# Fitting an antibody to a Bacillus cereus group cytoplasmic protein

How can an antibody cover a surface where oily and charged side chains lie side by side? The target, a cytoplasmic protein from the Bacillus cereus group, poses this problem across helices, a strand and neighboring loops. Burying its nonpolar groups is generally favorable, but polar groups stripped of water need new partners.

Target sequence: MNAKKSFYRTMLEEKKLMHKTFMVKCDGVTHIFNVERMVALIEEAPEEEQVKVKEVFSYLDFRNGDLMHYLHFLAECYVMMNYQTA

Starting antibody variable domains: VH: QVQLQQSGPRLVRPSQTLSLTCAISGDPIEIYLYFWSWIRQSPSRGLEWLGRTPFLLPSFNDYAVSVKSRITVNPDTSRNQFTLQLNSVTPEDTALYYCAREGFNVDGPSYRWFDYWGQGTLVTVSS VL: QSALTQPASVSGSPGQSITISCTGTSSYNLEDSSVNWYQQHPDKAPKVLLYETSKRASGVSSRFSGSKSGNTASLTISGLQAEDQADYHCSSLTSSRKVVFGGGTKLTVL

Predicted complex (target, then binder):
């Protein structure tokens, strides 16, 4: 069980964003994400990167559109790392 | 509003490491939501994209195939700057080097354009 | 050598309309991609004119327009003016999200 508080989950649940979906295309393939999947990926990142992501989320607390933009941006990073052709 | 200021040496010897720094000024929102790239320009090759960093998440850095074995982009979050390191340079690495912010469309699957550019640094690789 | 093909030079007279092409190569097909256009005056960094094929960046004159048909994107400058004399670069993303540029086009206003 993860004993660490999930700042990201708490904030995004309060904003009712956890089920929102978006798409990322790479190499002709469309990847569909929801916010919950992105939160899980963030929680698996190295701890020092998570501290910086938390800082960004704090700046975006009042800006749901910018939060979705940032989550979309993070999904682009994930897809590029895991799905781009070498 | 974002401004990019470049610094670094303008002359590098062959086989050494080229190192350039790009300092970013602006609101954190204008910095952390974007990719930051290095691009170079030479008469023989024109504009050439070298690599990008998402700044806060350097494990997701991405590099052009042509330089992937020699390039590192190092973000420094405490100074809001990122550094290009290009190892084992040759005279073919002589170019005008730019840093740039890579715009991102929330509804799009791809990076769309470079909307802010540094002033450029001409680096000569010569004995 | 460039991933995208542009004419090396184009010329026109003040008031004319000119078009600069940007064509995909065997390695980089533009049919399913968008194209960006940059203007570069001498000794200056490039500046975005158009993004997403046809959208003008903030402050860019409506004299600049863009389109794409199949594997070829086009930048059209209407009402050509002396200050339009510059280098013009197209760019796009590969399927693996690497950035590629055309070779550049030098526009001369006569």
């Amino acid at each position: 069980m993860n004993a660490k508080k999930s700042f990201y989950r708490t904030m995004l649940e309060e904003k009712k964003l956890m089920h929102k979906t978006f798409m990322v295309k790479c190499d002709g393939v469309t990847h569909i994400f929801n916010v919950e999947r992105m939160v899980a990926l963030i929680e698996e990142a190295p701890e020092e990167e998570q501290v910086k992501v938390k800082e960004v989320f704090s700046y975006l607390d009042f800006r749901n559109g910018d939060l979705m933009h940032y989550l979309h941006f993070l999904a682009e990073c994930y897809v590029m790392m895991n799905y781009q052709t070498a | 509003q974002v401004q990019l200021q470049q610094s670094g040496p303008r002359l590098v010897r062959p086989s050494q490491t080229l190192s350039l720094t790009c300092a970013i000024s602006g609101d954190p929102i204008e910095i952390y939501l974007y990719f930051w790239s290095w691009i170079r320009q030479s008469p023989s090759r024109g504009l050439e994209w070298l690599g990008r960093t998402p700044f806060l998440l350097p494990s997701f850095n991405d590099y052009a195939v042509s330089v992937k074995s020699r390039i590192t982009v190092n973000p420094d979050t405490s100074r809001n700057q990122f550094t290009l390191q290009l190892n084992s340079v040759t005279p073919e690495d002589t170019a005008l080097y730019y840093c740039a912010r890579e715009g991102f469309n929330v509804d799009g699957p791809s990076y769309r354009w470079f909307d802010y550019w540094g002033q450029g640094t001409l680096v000569t690789v010569s004995s | 050598q460039s991933a995208l093909t542009q004419p090396a030079s184009v010329s026109g007279s003040p008031g004319q309309s000119i078009t600069i092409s940007c064509t995909g190569t065997s390695s980089y097909n533009l049919e399913d991609s968008s194209v960006n256009w940059y203007q570069q005056h001498p000794d200056k960094a490039p500046k975005v004119l158009l993004y997403e094929t046809s959208k003008r960046a903030s402050g860019v004159s409506s004299r600049f327009s863009g389109s794409k048909s199949g594997n070829t994107a086009s930048l059209t400058i209407s009402g050509l003016q002396a200050e339009d004399q510059a280098d013009y670069h197209c760019s796009s993303l590969t399927s693996s999200r690497k950035v590629v540029f055309g070779g550049g086009t030098k526009l001369t206003v006569l």

Residues are numbered sequentially along each chain. Every structure and binding outcome here is computed rather than measured. Each variant is built from and compared with the reference, the best design so far.

## 1. What does heavy-chain Ile29Leu do?

Predicted binding is essentially unchanged. Both isomers rest against target Leu60 from CDR-H1, suggesting that this contact tolerates either branching pattern. Heavy-chain Leu57 loses contact with target Glu49, and the starting design remains the reference.

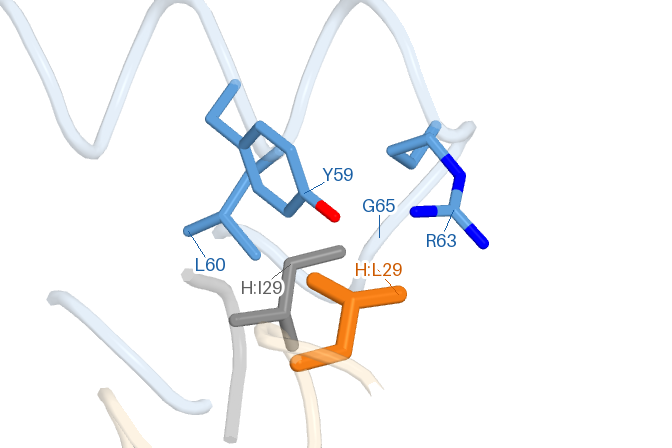
Heavy-chain Ile29Leu, with the old side chain gray, the new one orange, and target Tyr59, Leu60 and Arg63 blue. Throughout, dashed lines are the polar contacts of just the one model drawn; the text follows the consensus of the predictions, so the two can differ.

## 2. How does heavy-chain Phe60Asn fare?

Computed binding goes up, and this variant becomes the reference. In CDR-H2, phenylalanine lies against target Cys77 and Met81, whereas asparagine hydrogen-bonds to the Cys77 backbone. A small polar group may suit this stretch of helix better than a ring. Other contacts shift too, with heavy-chain Ile29 moving from target Leu60 to Val56.

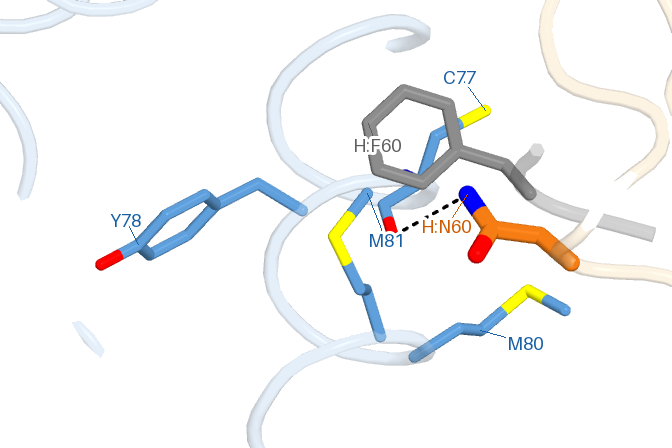
Heavy-chain Phe60Asn beside target Cys77, Tyr78, Met80 and Met81.

## 3. What follows from heavy-chain Asp27Asn and Leu56Gly?

The pair is predicted to be beneficial and is carried forward. Heavy-chain position 27 sheds its charge but stays against target Tyr59. Heavy-chain Leu56 only grazes the target, and glycine makes no lasting contact. Nearby, heavy-chain Leu57 now meets target Phe73, and heavy-chain Ser59 meets target Cys77. Glycine may let CDR-H2 settle differently, although neither mutation is tested alone.

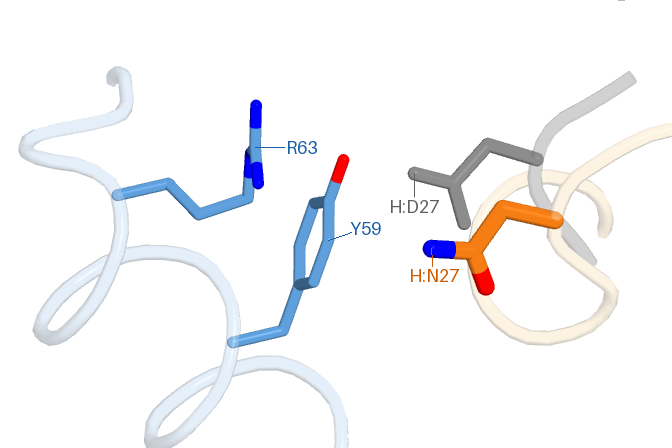
Heavy-chain Asp27Asn with target Tyr59 and Arg63.

## 4. What if heavy-chain Arg112Tyr accompanies light-chain Ser95Lys?

Predicted binding is greatly reduced, so the reference stands. Beforehand, heavy-chain Arg112 in CDR-H3 has no stable target partner, while light-chain Ser95 in CDR-L3 skims target residues Lys25 through Gly28. The variant cannot be placed reliably on the target, so contacts cannot say which mutation is responsible.

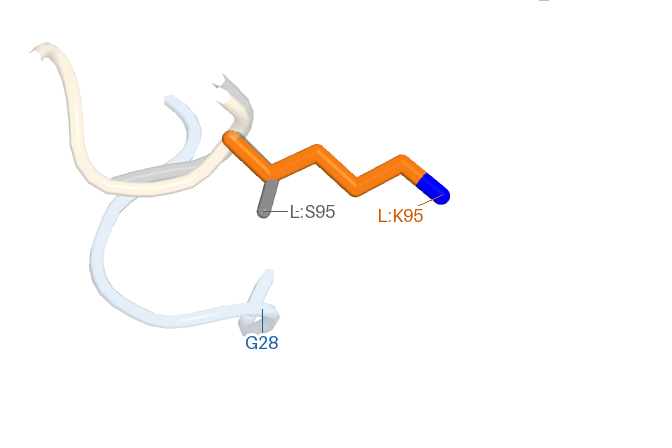
Light-chain Ser95Lys near target Gly28, with the variant overlaid on the reference pose.

## 5. What does light-chain Ser95Lys do alone?

Computed binding goes down sharply, and the mutation is dropped. Lysine presses against target Asp27, which serine only brushes, but forms no salt bridge. The heavy-chain contacts gained in variant 3 disappear, as does a hydrogen bond from heavy-chain Glu30 to target Tyr59. A long side chain here may displace the antibody, which could also account for variant 4.

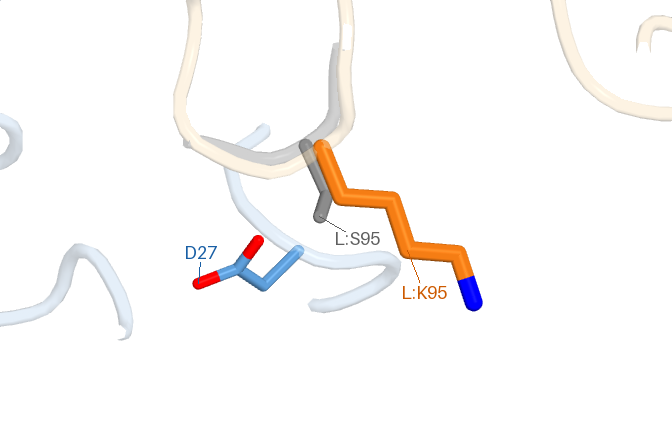
Light-chain Ser95Lys beside target Asp27, with the reference overlaid on the new pose.

## 6. How do heavy-chain Tyr32His and Phe104Tyr fare?

This variant is far inferior by the score and is set aside. Heavy-chain position 32 trades target Lys52 for Val56. In CDR-H3, Phe104 nestles against target His69, His72 and Phe73, but tyrosine keeps only His69. Its hydroxyl may fit poorly among these rings, though the histidine mutation could share the blame.

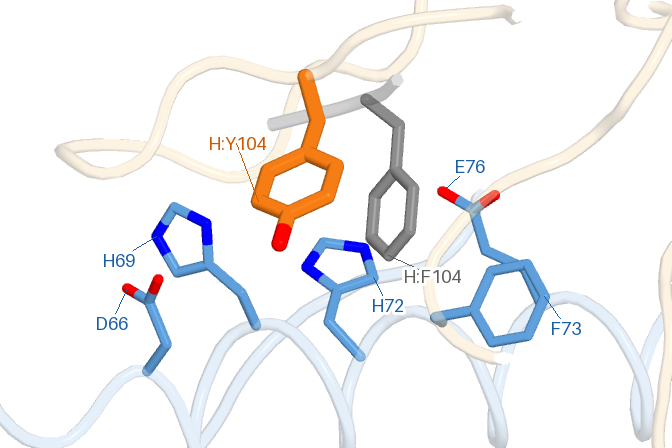
Heavy-chain Phe104Tyr among target His69, His72, Phe73 and Glu76.

## 7. What happens with the heavy-chain reversion Asn60Phe?

It is predicted to diminish binding, so asparagine stays. In the reference, asparagine lightly touches target Met80 and Met81, while phenylalanine contacts Cys77, Tyr78 and Met81. Elsewhere, however, heavy-chain Leu57 leaves target Phe73, and heavy-chain Glu30 loses its hydrogen bond to target Tyr59. Extra local packing seems to come at the expense of the wider fit.

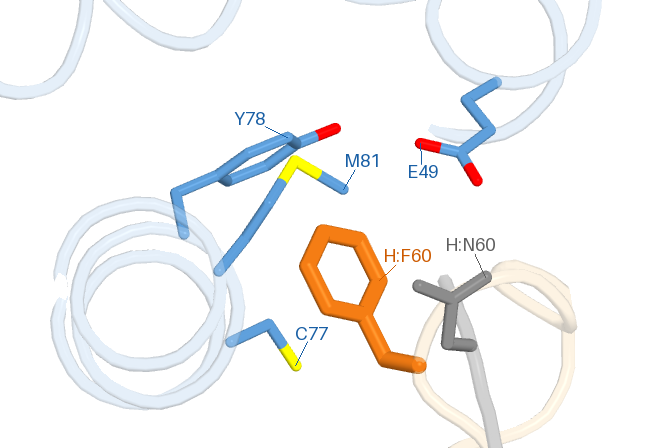
Heavy-chain Asn60Phe near target Cys77, Tyr78 and Met81, with the reference overlaid on the new pose.

## 8. What do light-chain Ser95Tyr and Arg97Tyr do together?

Predicted binding falls steeply, and neither is kept. Light-chain Tyr95 engages target Asp27 and Gly28 more closely than serine does. Light-chain Tyr97 preserves arginine's hydrogen bond to the target Lys25 backbone and its contacts with Cys26 and Met80, but loses the salt bridge to target Glu76. The missing charge, the bulk at position 95, or both may be responsible.

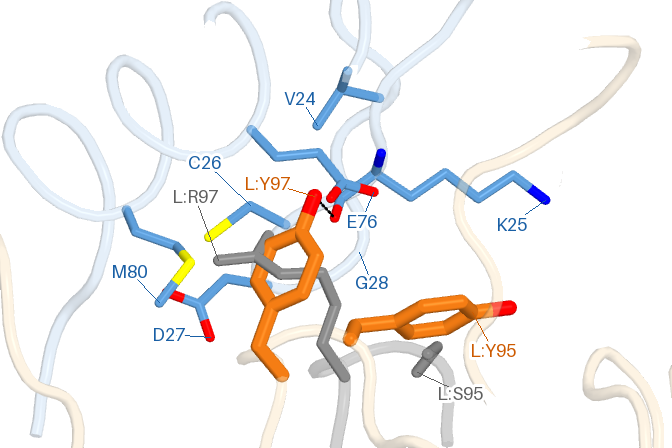
Light-chain Ser95Tyr and Arg97Tyr with target Lys25, Cys26, Asp27, Glu76 and Met80.

## 9. What comes of heavy-chain Asn60Tyr, Val106Thr and Tyr111Lys?

The combination is predicted to be strongly deleterious and is discarded. Heavy-chain Tyr60 lies against target Cys77 and Met81, heavy-chain position 106 moves from target His72 to His69, and position 111 has no lasting contact in either form. Heavy-chain Leu57 again leaves target Phe73. This echoes the ring in variant 7, but the effects cannot be separated.

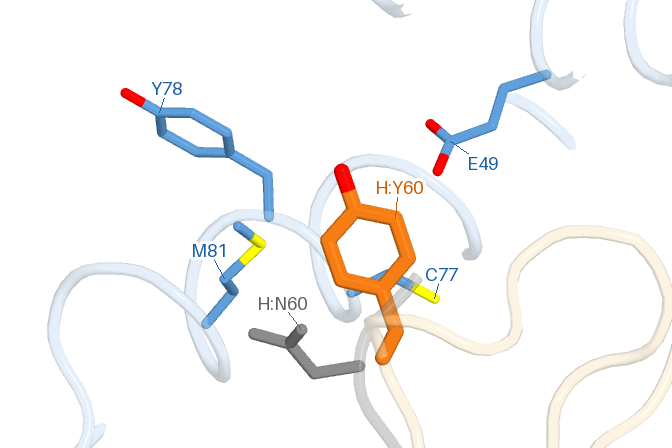
Heavy-chain Asn60Tyr near target Cys77, Tyr78 and Met81, with the reference overlaid on the new pose.

## 10. What comes of heavy-chain Pro58Arg, Asn105Thr and Arg112Tyr?

Predicted binding is improved, and all three enter the reference. Where proline simply touches target Glu49, heavy-chain Arg58 forms a salt bridge with it and reaches target Pro46. Heavy-chain Tyr112, unlike the unengaged arginine, lies against target Glu76 and hydrogen-bonds to it. Heavy-chain position 105 grazes target His72 before and after. New partners for the glutamates plausibly explain the gain, although no mutation is isolated.

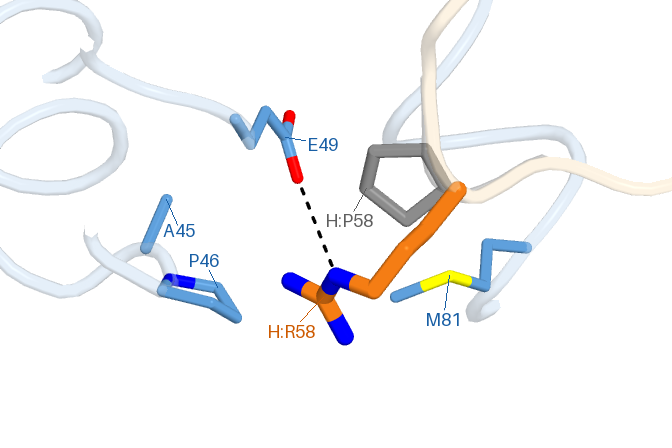
Heavy-chain Pro58Arg with target Ala45, Pro46, Glu49 and Met81.

## 11. How does heavy-chain Pro54Arg fare?

Computed binding drops greatly, so proline is retained. This CDR-H2 residue sits against target Phe73 and Cys77, while the arginine variant yields no trustworthy binding arrangement. A long, charged side chain probably suits this nonpolar patch poorly, and removing proline may also loosen the loop.

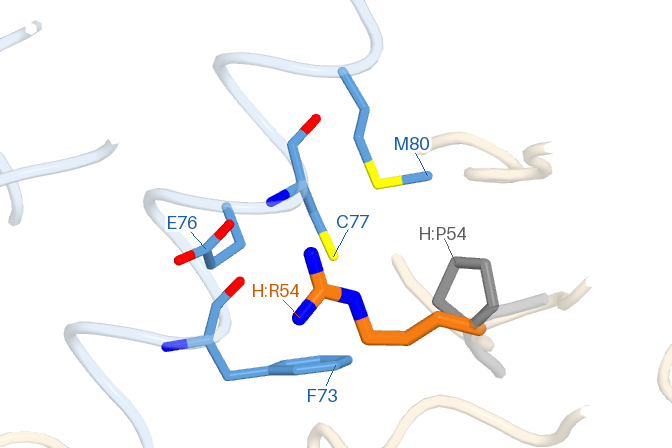
Heavy-chain Pro54Arg near target Phe73, Glu76 and Cys77, with the variant overlaid on the reference pose.

## 12. What is the effect of heavy-chain Leu33Ala?

Predicted binding is reduced, and leucine stays. From CDR-H1, leucine spans target Leu60 and Tyr70, whereas alanine reaches only Tyr70. The lost hydrophobic coverage likely outweighs a new contact between heavy-chain Asn60 and target Met80.

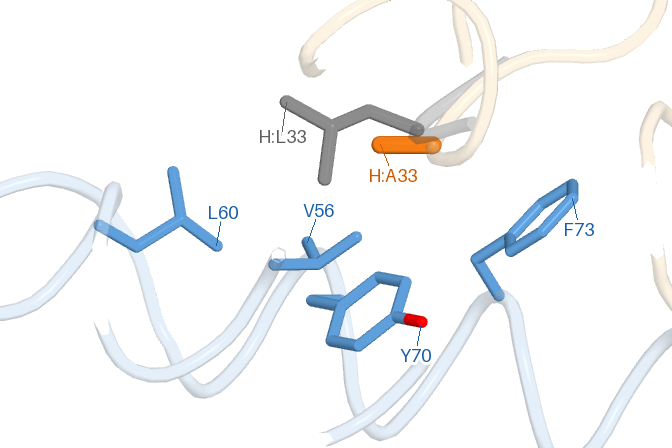
Heavy-chain Leu33Ala among target Val56, Leu60, Tyr70 and Phe73.

## 13. What does light-chain Ser96Lys do?

The mutation is predicted to be neutral and is not adopted. Serine only brushes target Asp27 and Gln84, while lysine makes a salt bridge to Asp27 and a hydrogen bond to Thr85. Meanwhile, heavy-chain Pro54 parts from target Phe73, and heavy-chain Pro109 from target Lys25. These losses, or the cost of removing water from the charges, may cancel the gains.

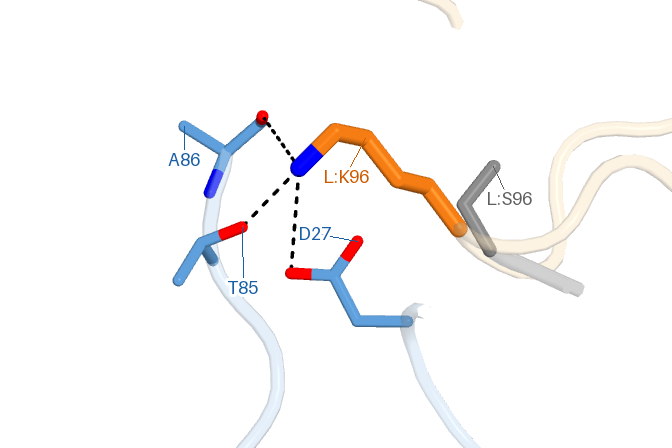
Light-chain Ser96Lys beside target Asp27, Thr85 and Ala86.

## 14. What happens with heavy-chain Ser110Thr?

Computed binding stays about level, leaving the reference in place. Serine in CDR-H3 hydrogen-bonds to target His72 and Glu76, while threonine scarcely reaches Glu76. The contacts do not explain why losing these bonds costs so little.

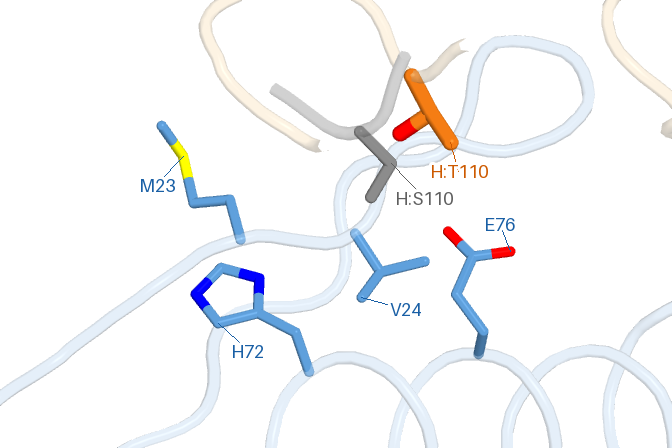
Heavy-chain Ser110Thr with target Met23, Val24, His72 and Glu76.

## 15. What if heavy-chain Phe104Ile accompanies light-chain Arg97Ala?

The pair is predicted to diminish binding severely and is rejected. Isoleucine removes the ring that meets target His69, His72 and Phe73. Alanine removes the side chain that pairs with target Glu76, touches Met80 and hydrogen-bonds to Gln84. No dependable model of the complex emerges, and either loss could matter.

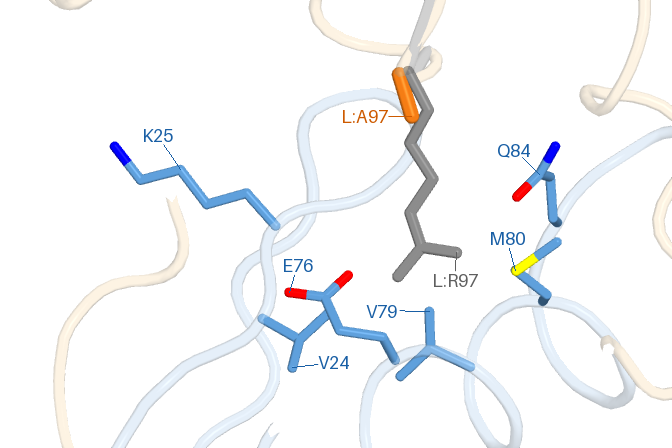
Light-chain Arg97Ala near target Glu76, Met80 and Gln84, with the variant overlaid on the reference pose.

## What does this target want from a binder?

The best design is variant 10, carrying heavy-chain Asp27Asn, Leu56Gly, Pro58Arg, Phe60Asn, Asn105Thr and Arg112Tyr. Its predicted binding is far better than that of the starting design, and its interface is modelled with moderate confidence.

Final sequence: VH: QVQLQQSGPRLVRPSQTLSLTCAISGNPIEIYLYFWSWIRQSPSRGLEWLGRTPFGLRSNNDYAVSVKSRITVNPDTSRNQFTLQLNSVTPEDTALYYCAREGFTVDGPSYYWFDYWGQGTLVTVSS VL: QSALTQPASVSGSPGQSITISCTGTSSYNLEDSSVNWYQQHPDKAPKVLLYETSKRASGVSSRFSGSKSGNTASLTISGLQAEDQADYHCSSLTSSRKVVFGGGTKLTVL

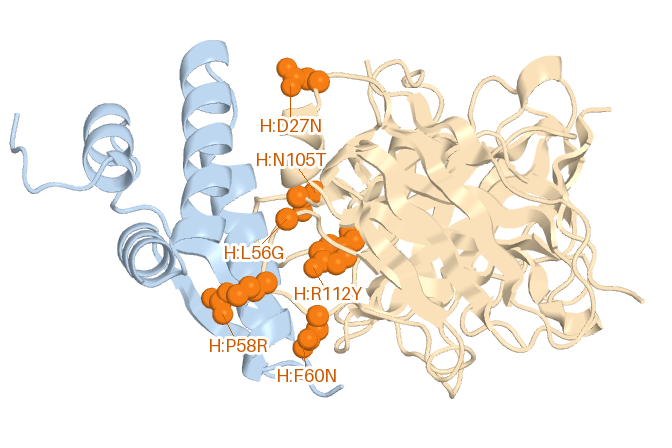
The final complex, with the target pale blue, the antibody pale orange and side chains that differ from the start as orange spheres.

The predictions favor nonpolar coverage of the target helices. On the heavy chain, this means compact Pro54 against target Phe73 and Cys77, and a leucine-sized residue at position 33 against target Leu60 and Tyr70. They also appear to favor heavy-chain Phe104 beside target His69, His72 and Phe73, although it is only ever changed in combination.

Around this core, the favored design supplies partners for the target's acids: heavy-chain Arg58 for Glu49, and light-chain Arg97 with heavy-chain Tyr112 for Glu76. This evidence also comes from grouped mutations, as does the support for heavy-chain Asn27 and Gly56. The preference for small, polar asparagine over phenylalanine at heavy-chain position 60 holds in both directions.

The predictions argue against a ring at heavy-chain position 60, arginine at 54 and shortening at 33, and against lysine, or perhaps any bulky residue, at light-chain position 95. Conservative swaps at heavy-chain positions 29 and 110, and lysine at light-chain position 96, are tolerated without computed benefit. Judge each new contact together with what the rest of the interface gives up.